Mutating a minibinder against a DUF3240 protein

The binder covered a patch of helices, loops and strand on its target, a DUF3240 domain-containing protein from Gammaproteobacteria, where nonpolar side chains lay beside charged ones. Every effect described here was computed from modelled structures, and none was confirmed by experiment.

Target sequence: MTEETLNPADSEMLLTLVVGPALSDAVIDWLLVQDDLRGFSSHHGAGHGQDPNSLSATEQVAGRQARVFFNLMLPAARFPDVLARLRAAFSGADLHYWAVPVIHSGHLEPMGKDRGG

Starting binder, 70 residues: MRRLRVRNAIERPNGTYIFLLRDEDDPNGDLIYADYDPATGAHRLYDDDGEDFDPEDLDPAILVEYLRAR

The predicted pose of the binder on its target:
Amino acid sequence: MTEETLNPADSEMLLTLVVGPALSDAVIDWLLVQDDLRGFSSHHGAGHGQDPNSLSATEQVAGRQARVFFNLMLPAARFPDVLARLRAAFSGADLHYWAVPVIHSGHLEPMGKDRGG
Amino acid sequence: MRRLRVRNAIERPNGTYIFLLRDEDDPNGDLIYADYDPATGAHRLYDDDGEDFDPEDLDPAILVEYLRAR
Repeated sequence: MTEETLNPADSEMLLTLVVGPALSDAVIDWLLVQDDLRGFSSHHGAGHGQDPNSLSATEQVAGRQARVFFNLMLPAARFPDVLARLRAAFSGADLHYWAVPVIHSGHLEPMGKDRGG
Repeated sequence: MRRLRVRNAIERPNGTYIFLLRDEDDPNGDLIYADYDPATGAHRLYDDDGEDFDPEDLDPAILVEYLRAR
């Protein structure tokens, strides 16, 4: 019934990684070889730099910060080790990250499952 | 030729590397990147957006020396 509560880290976190286009394939390659990670999603966006005057100087410069965002969910218990490996692999890279706790997640059953036959 | 310094090398599963480089004459600028294939000695130099620089802006010996020192 109650599963082994010896693993209190059943809670999950959403880890987001942000890099420029030059590093995106390296991040993909790295994520794909981590045996303890599930899948991830990615999307492209624009980031506005940490330069305080980027808007004023600016309309062209701000639009030039193409960013690639990677989102992955992982058990909170694995986060310290995943972060340590990420830091080791990408030391010195312009990679931003954040992690937030996941309050709820789930998979709704597909509506109208097709049963060809 | 740029005065480039290696900050790190990321090893890819196919046996090639991406190098993270800093231009010492532009220390506030973005990182510069080099793909390097040890099997062929070929390299490619590009910016954060993936746009190529002239590969002759990089002396590939600094890449080889970095890998030997690891």

At the start, binder I10, I18, L20, Y33 and Y46 rested on target A22, L23, A26, F90, G92 and A93. Binder R12 and D48 formed salt bridges with target D29 and R67, respectively. Each candidate was made from the incumbent, the best design so far, and compared with it.

The first candidate, Y33R/D48Q/G50P, gave a large predicted loss. Binder Y33, on the third strand, had covered target A22 and L23, while loop residue D48 had paired with R67 and hydrogen-bonded to A22, backbone to backbone. Putting charge against nonpolar residues and neutralizing the acid may both have hurt, but no reliable pose emerged to show it.

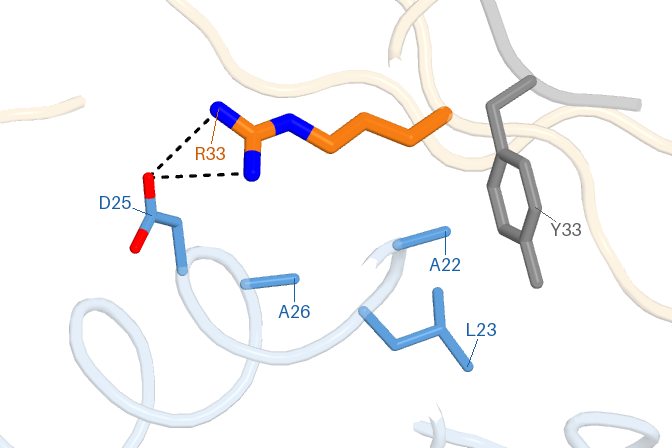
Y33R near target A22, L23, D25 and A26, with the old side chain gray, the new one orange and target residues blue. In every panel, a dashed line is a polar contact in that particular model; the text follows the consensus of the predictions, so the two can differ.

P13L/L20I/N28G produced a large predicted gain and became the incumbent. Binder L13 kept proline's packing on target D29 and added a hydrogen bond through its backbone, plausibly because leucine has the amide hydrogen that proline lacks. On the second strand, I20 touched target L23 and A93 instead of G92 and A93, while G28 stayed clear. Binder N8 and R12 also gained contacts, and no single mutation could be credited.

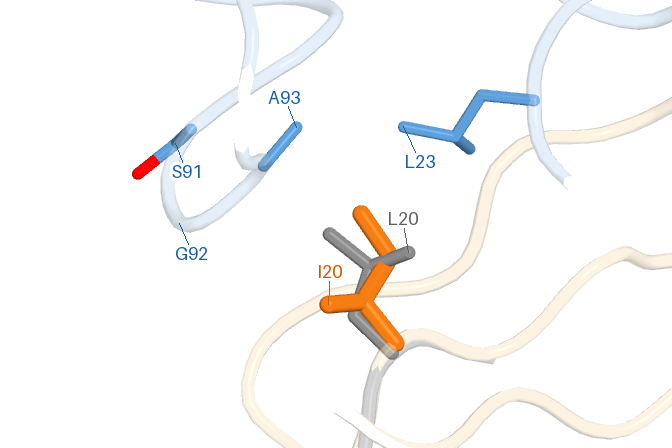
L20I with target L23, S91, G92 and A93.

With L13Q/L31Q/D48A came a large predicted loss. Binder Q13 added contacts with target D29 and V33, and Q31 traded packing on A93 and D94 for hydrogen bonds to the target backbone. A48, however, lost both the R67 salt bridge and the bond to A22, which the new polar contacts apparently could not replace.

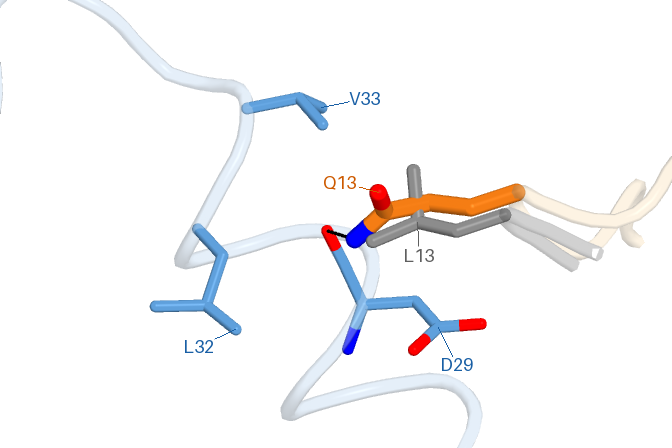
L13Q with target D29, L32 and V33.

R12E/Y33W also brought a large predicted loss. Binder R12, on the first strand, had lain across target D25, A26 and D29. Glutamate there would face two acids, and tryptophan might crowd A22 and L23, though the model found no dependable pose.

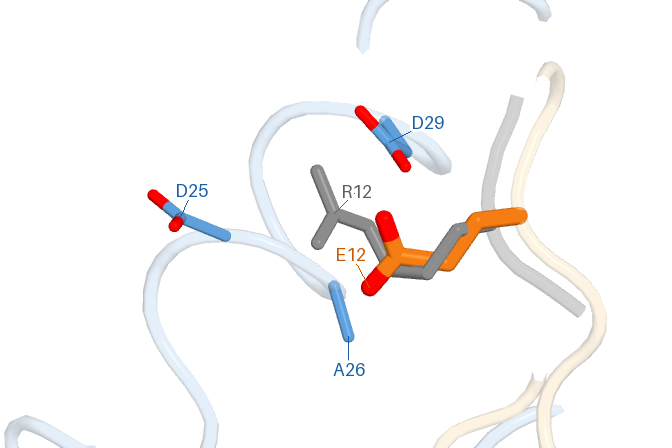
R12E, laid onto the earlier design's pose, with target D25, A26 and D29.

For R12D/D48S, the result was a large predicted loss. It removed the binder's charged partners for both target D29 and R67, a likely cause, but the candidate could not be placed with confidence.

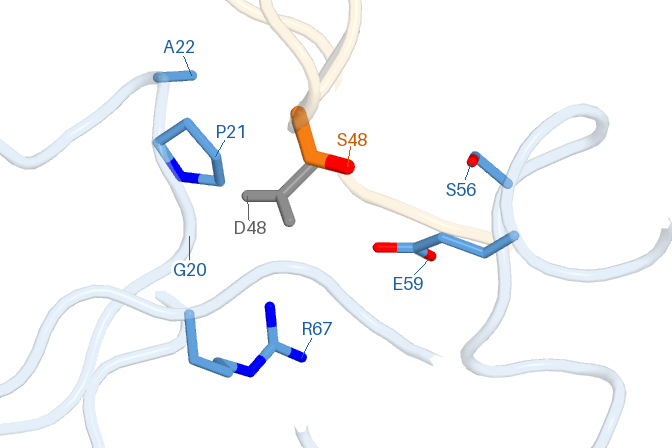
D48S with target G20, P21, A22, S56, E59 and R67.

I18K/Y33L/D49E left predicted binding about level, so the incumbent stayed. Binder K18 still packed on target A26, adding a salt bridge to D25 and a hydrogen bond to A22. The smaller L33 kept A22 but lost L23, and E49 only grazed the target. Better charge pairing may have offset thinner packing.

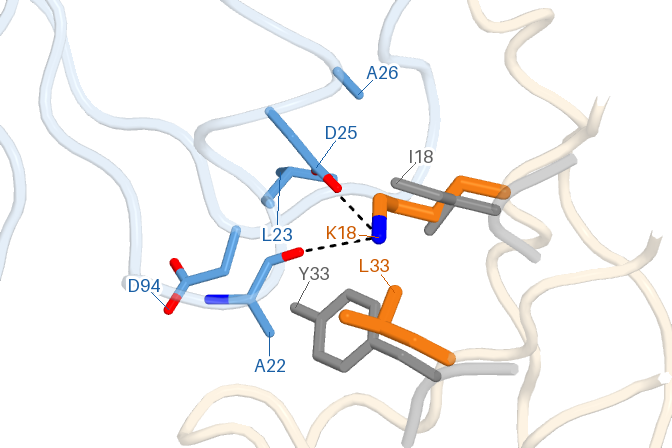
I18K/Y33L with target A22, L23, D25, A26 and D94.

I18Y/D48E led to a large predicted loss, with no trustworthy pose. Tyrosine may have been too bulky where binder I18 met target A26, or glutamate too long to reproduce the geometry of D48 despite keeping its charge.

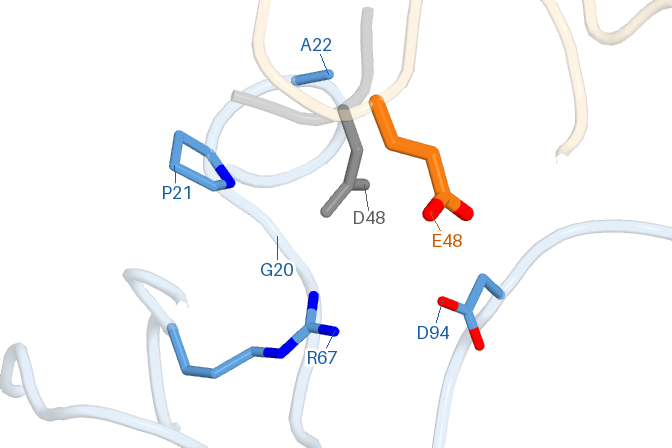
D48E with target G20, P21, A22, R67 and D94.

E11P/D49S yielded a predicted gain and was carried forward. Binder position 11 made no lasting contact before or after, and loop residue S49 merely brushed target P21, S56 and E59, much as aspartate had brushed P21 and A66. The contacts did not explain the gain, although shedding two acids might suit a patch with several of its own.

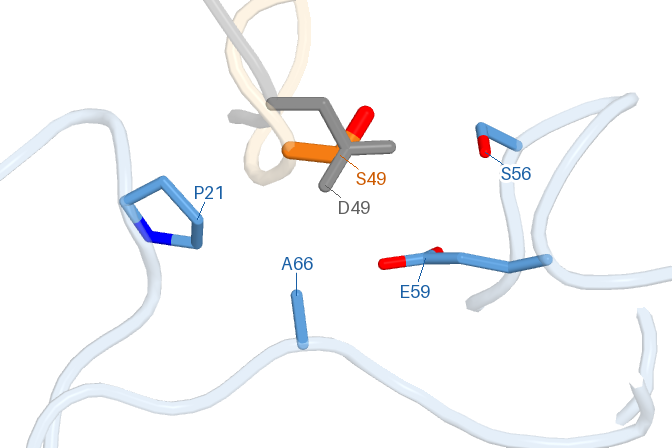
D49S with target P21, S56, E59 and A66.

R12F/D30K/Y33A resulted in a large predicted loss. Binder F12 still lay on target D25 and A26 but could not form the D29 salt bridge, and A33 no longer reached A22 or L23. K30 touched S54 as before, so the other two mutations seemed likelier causes.

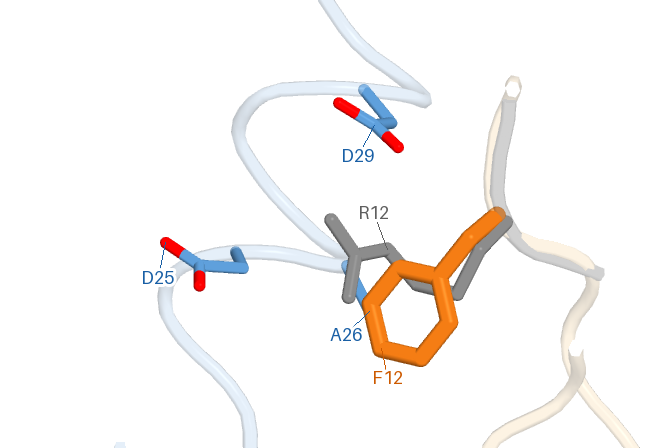
R12F with target D25, A26 and D29.

I18L/E51W made no appreciable predicted difference and was set aside. Binder L18 met target L23 instead of A26, exchanging one nonpolar contact for another, while position 51 remained off the interface.

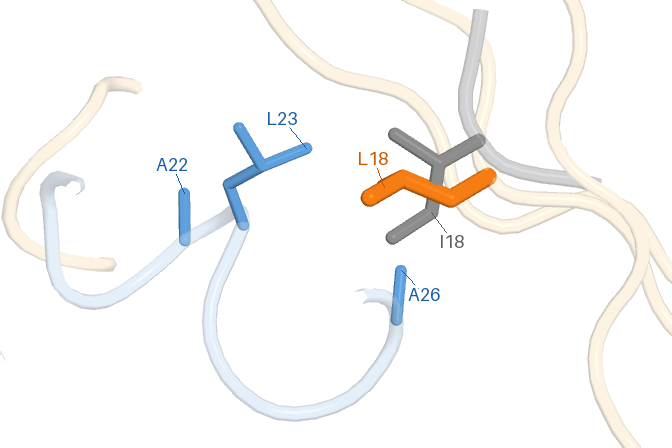
I18L with target A22, L23 and A26.

L31P/Y46D was likewise predicted to be neutral and was not kept. Binder P31 retained target D94 but lost A93, and D46, on the fourth strand, touched A22 as tyrosine had. Binder D48 lost its R67 salt bridge yet still hydrogen-bonded to A22, while Y33 gained a bond to D94. That salt bridge thus appeared dispensable in at least one setting.

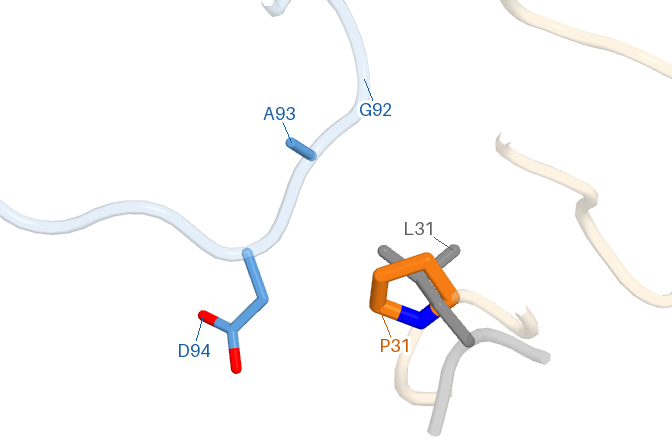
L31P with target G92, A93 and D94.

I32D/Y46F delivered a predicted gain and took over as incumbent. Binder F46 stayed on target A22 without tyrosine's hydroxyl, which may suit that nonpolar spot, and position 32 made no stable contact either way. Binder D48 now lay near the like-charged target E59. These contacts offered no clear reason for the improvement.

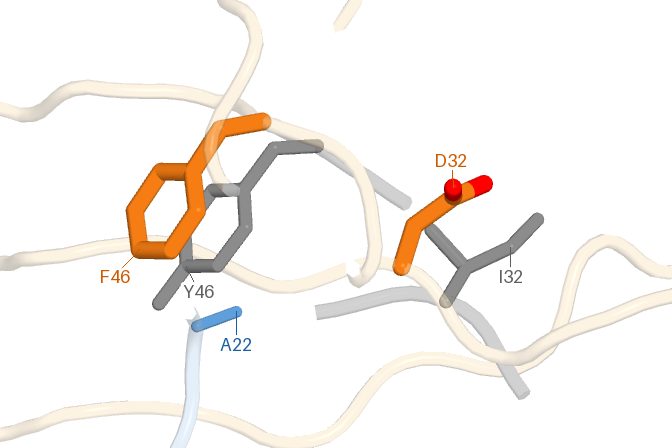
Y46F/I32D with target A22.

L13H/Y33F/D48T showed a large predicted loss. Binder H13 added contacts with target D29 and V33, and F33 preserved the packing on A22 and L23. T48 kept the backbone bond to A22 but gave up the R67 salt bridge, and binder I18 lost a contact with L23. Losing the aspartate was a plausible cause, though it was not isolated.

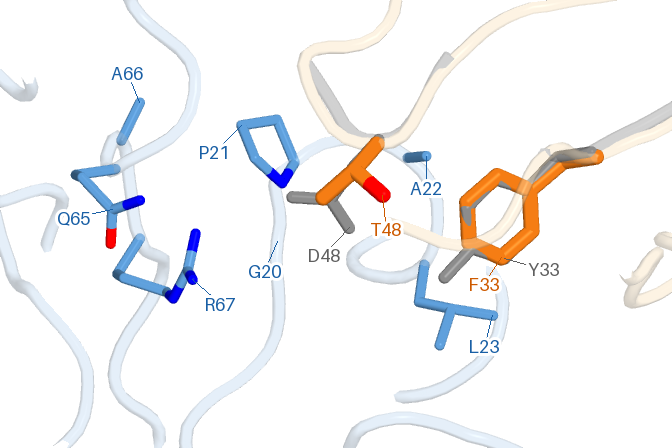
D48T/Y33F with target G20, P21, A22, L23, Q65, A66 and R67.

R7K/G29A left the prediction essentially unchanged, and the incumbent stood. Binder K7 settled on target G92, which arginine had only skimmed, while the binder's A29 stayed away from the target. A little more contact at the rim seemed to count for little.

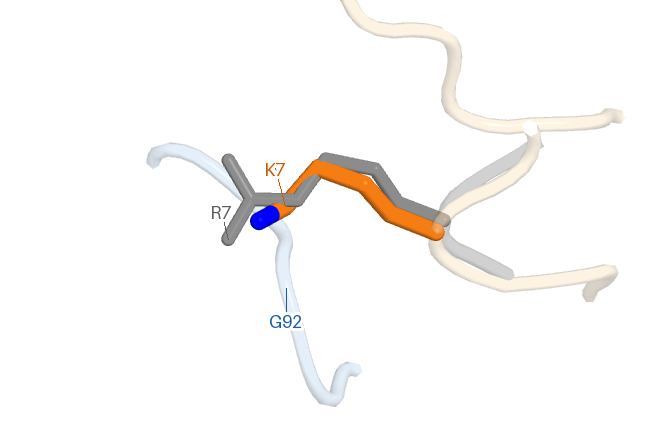
R7K with target G92.

I10W/D48Y registered a large predicted loss. Binder W10 reached target L23 and A26 as well as F90, and Y48 gained G20 and Q65 but replaced the R67 salt bridge with a hydrogen bond. Meanwhile binder I20, D30 and L31 lost packing on target G92, S54 and D94, respectively. The larger rings may have pushed other parts of the interface apart.

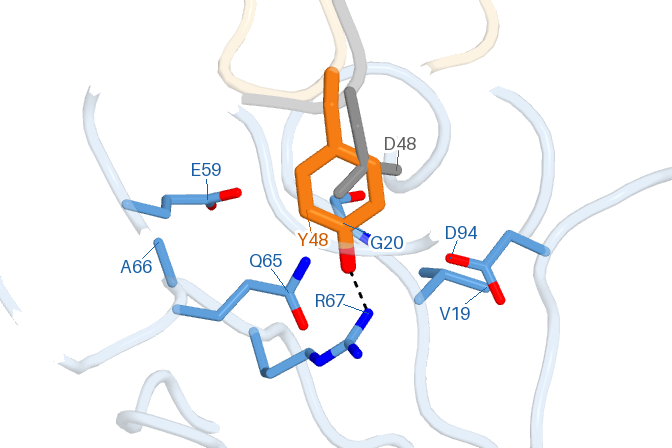
D48Y with target V19, G20, E59, Q65, A66, R67 and D94.

R12H/G29A was about even in predicted binding and was not adopted. Binder H12 kept the packing on target D25 and A26 and hydrogen-bonded to D29 in place of the salt bridge, while the binder's A29 again stayed clear. A polar partner for D29 was apparently enough.

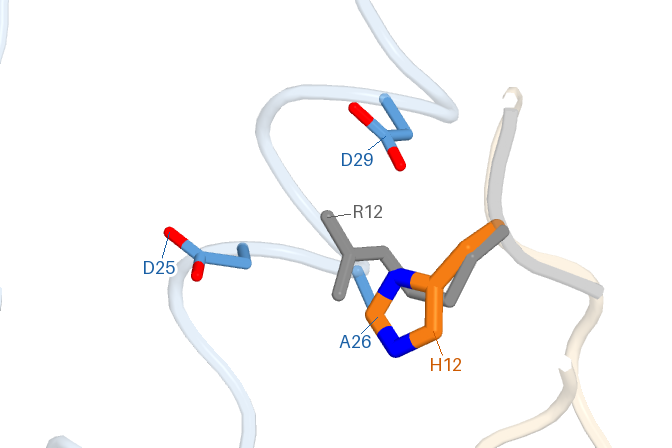
R12H with target D25, A26 and D29.

The best design overall was the I32D/Y46F candidate, which also carried P13L/L20I/N28G and E11P/D49S. It had a confidently modelled interface and a large predicted gain over the start.

Final binder: MRRLRVRNAIPRLNGTYIFILRDEDDPGGDLDYADYDPATGAHRLFDDSGEDFDPEDLDPAILVEYLRAR

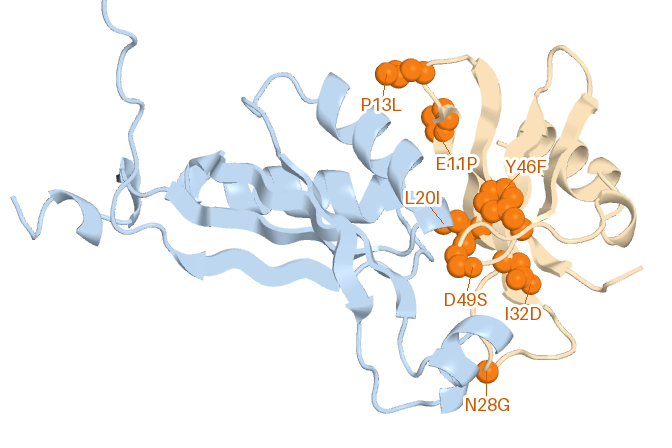
The final complex, with the target pale blue, the binder pale orange and side chains that differ from the start as orange spheres.

Against this target, the predictions favored moderately sized nonpolar side chains over A22, L23, F90, G92 and A93, supplied by binder I10, I18, I20, L31, Y33 and F46. Lysine was tolerated at binder position 18, within reach of target D25, as was leucine at 33 in the same candidate. Target D29 was best served by arginine or histidine at binder position 12, with leucine at 13 offering a backbone hydrogen bond. Binder N8 bonded to the target backbone at A89 and S91.

The predictions also favored aspartate at binder position 48, beside target A22 and R67. Every candidate that replaced it suffered a large predicted loss, although each carried other mutations. With the same caveat, they argued against acids at position 12, arginine or alanine at 33, and bulkier rings at 10, 18 or 33. Extra contacts alone were a poor guide to predicted binding, especially when established ones disappeared.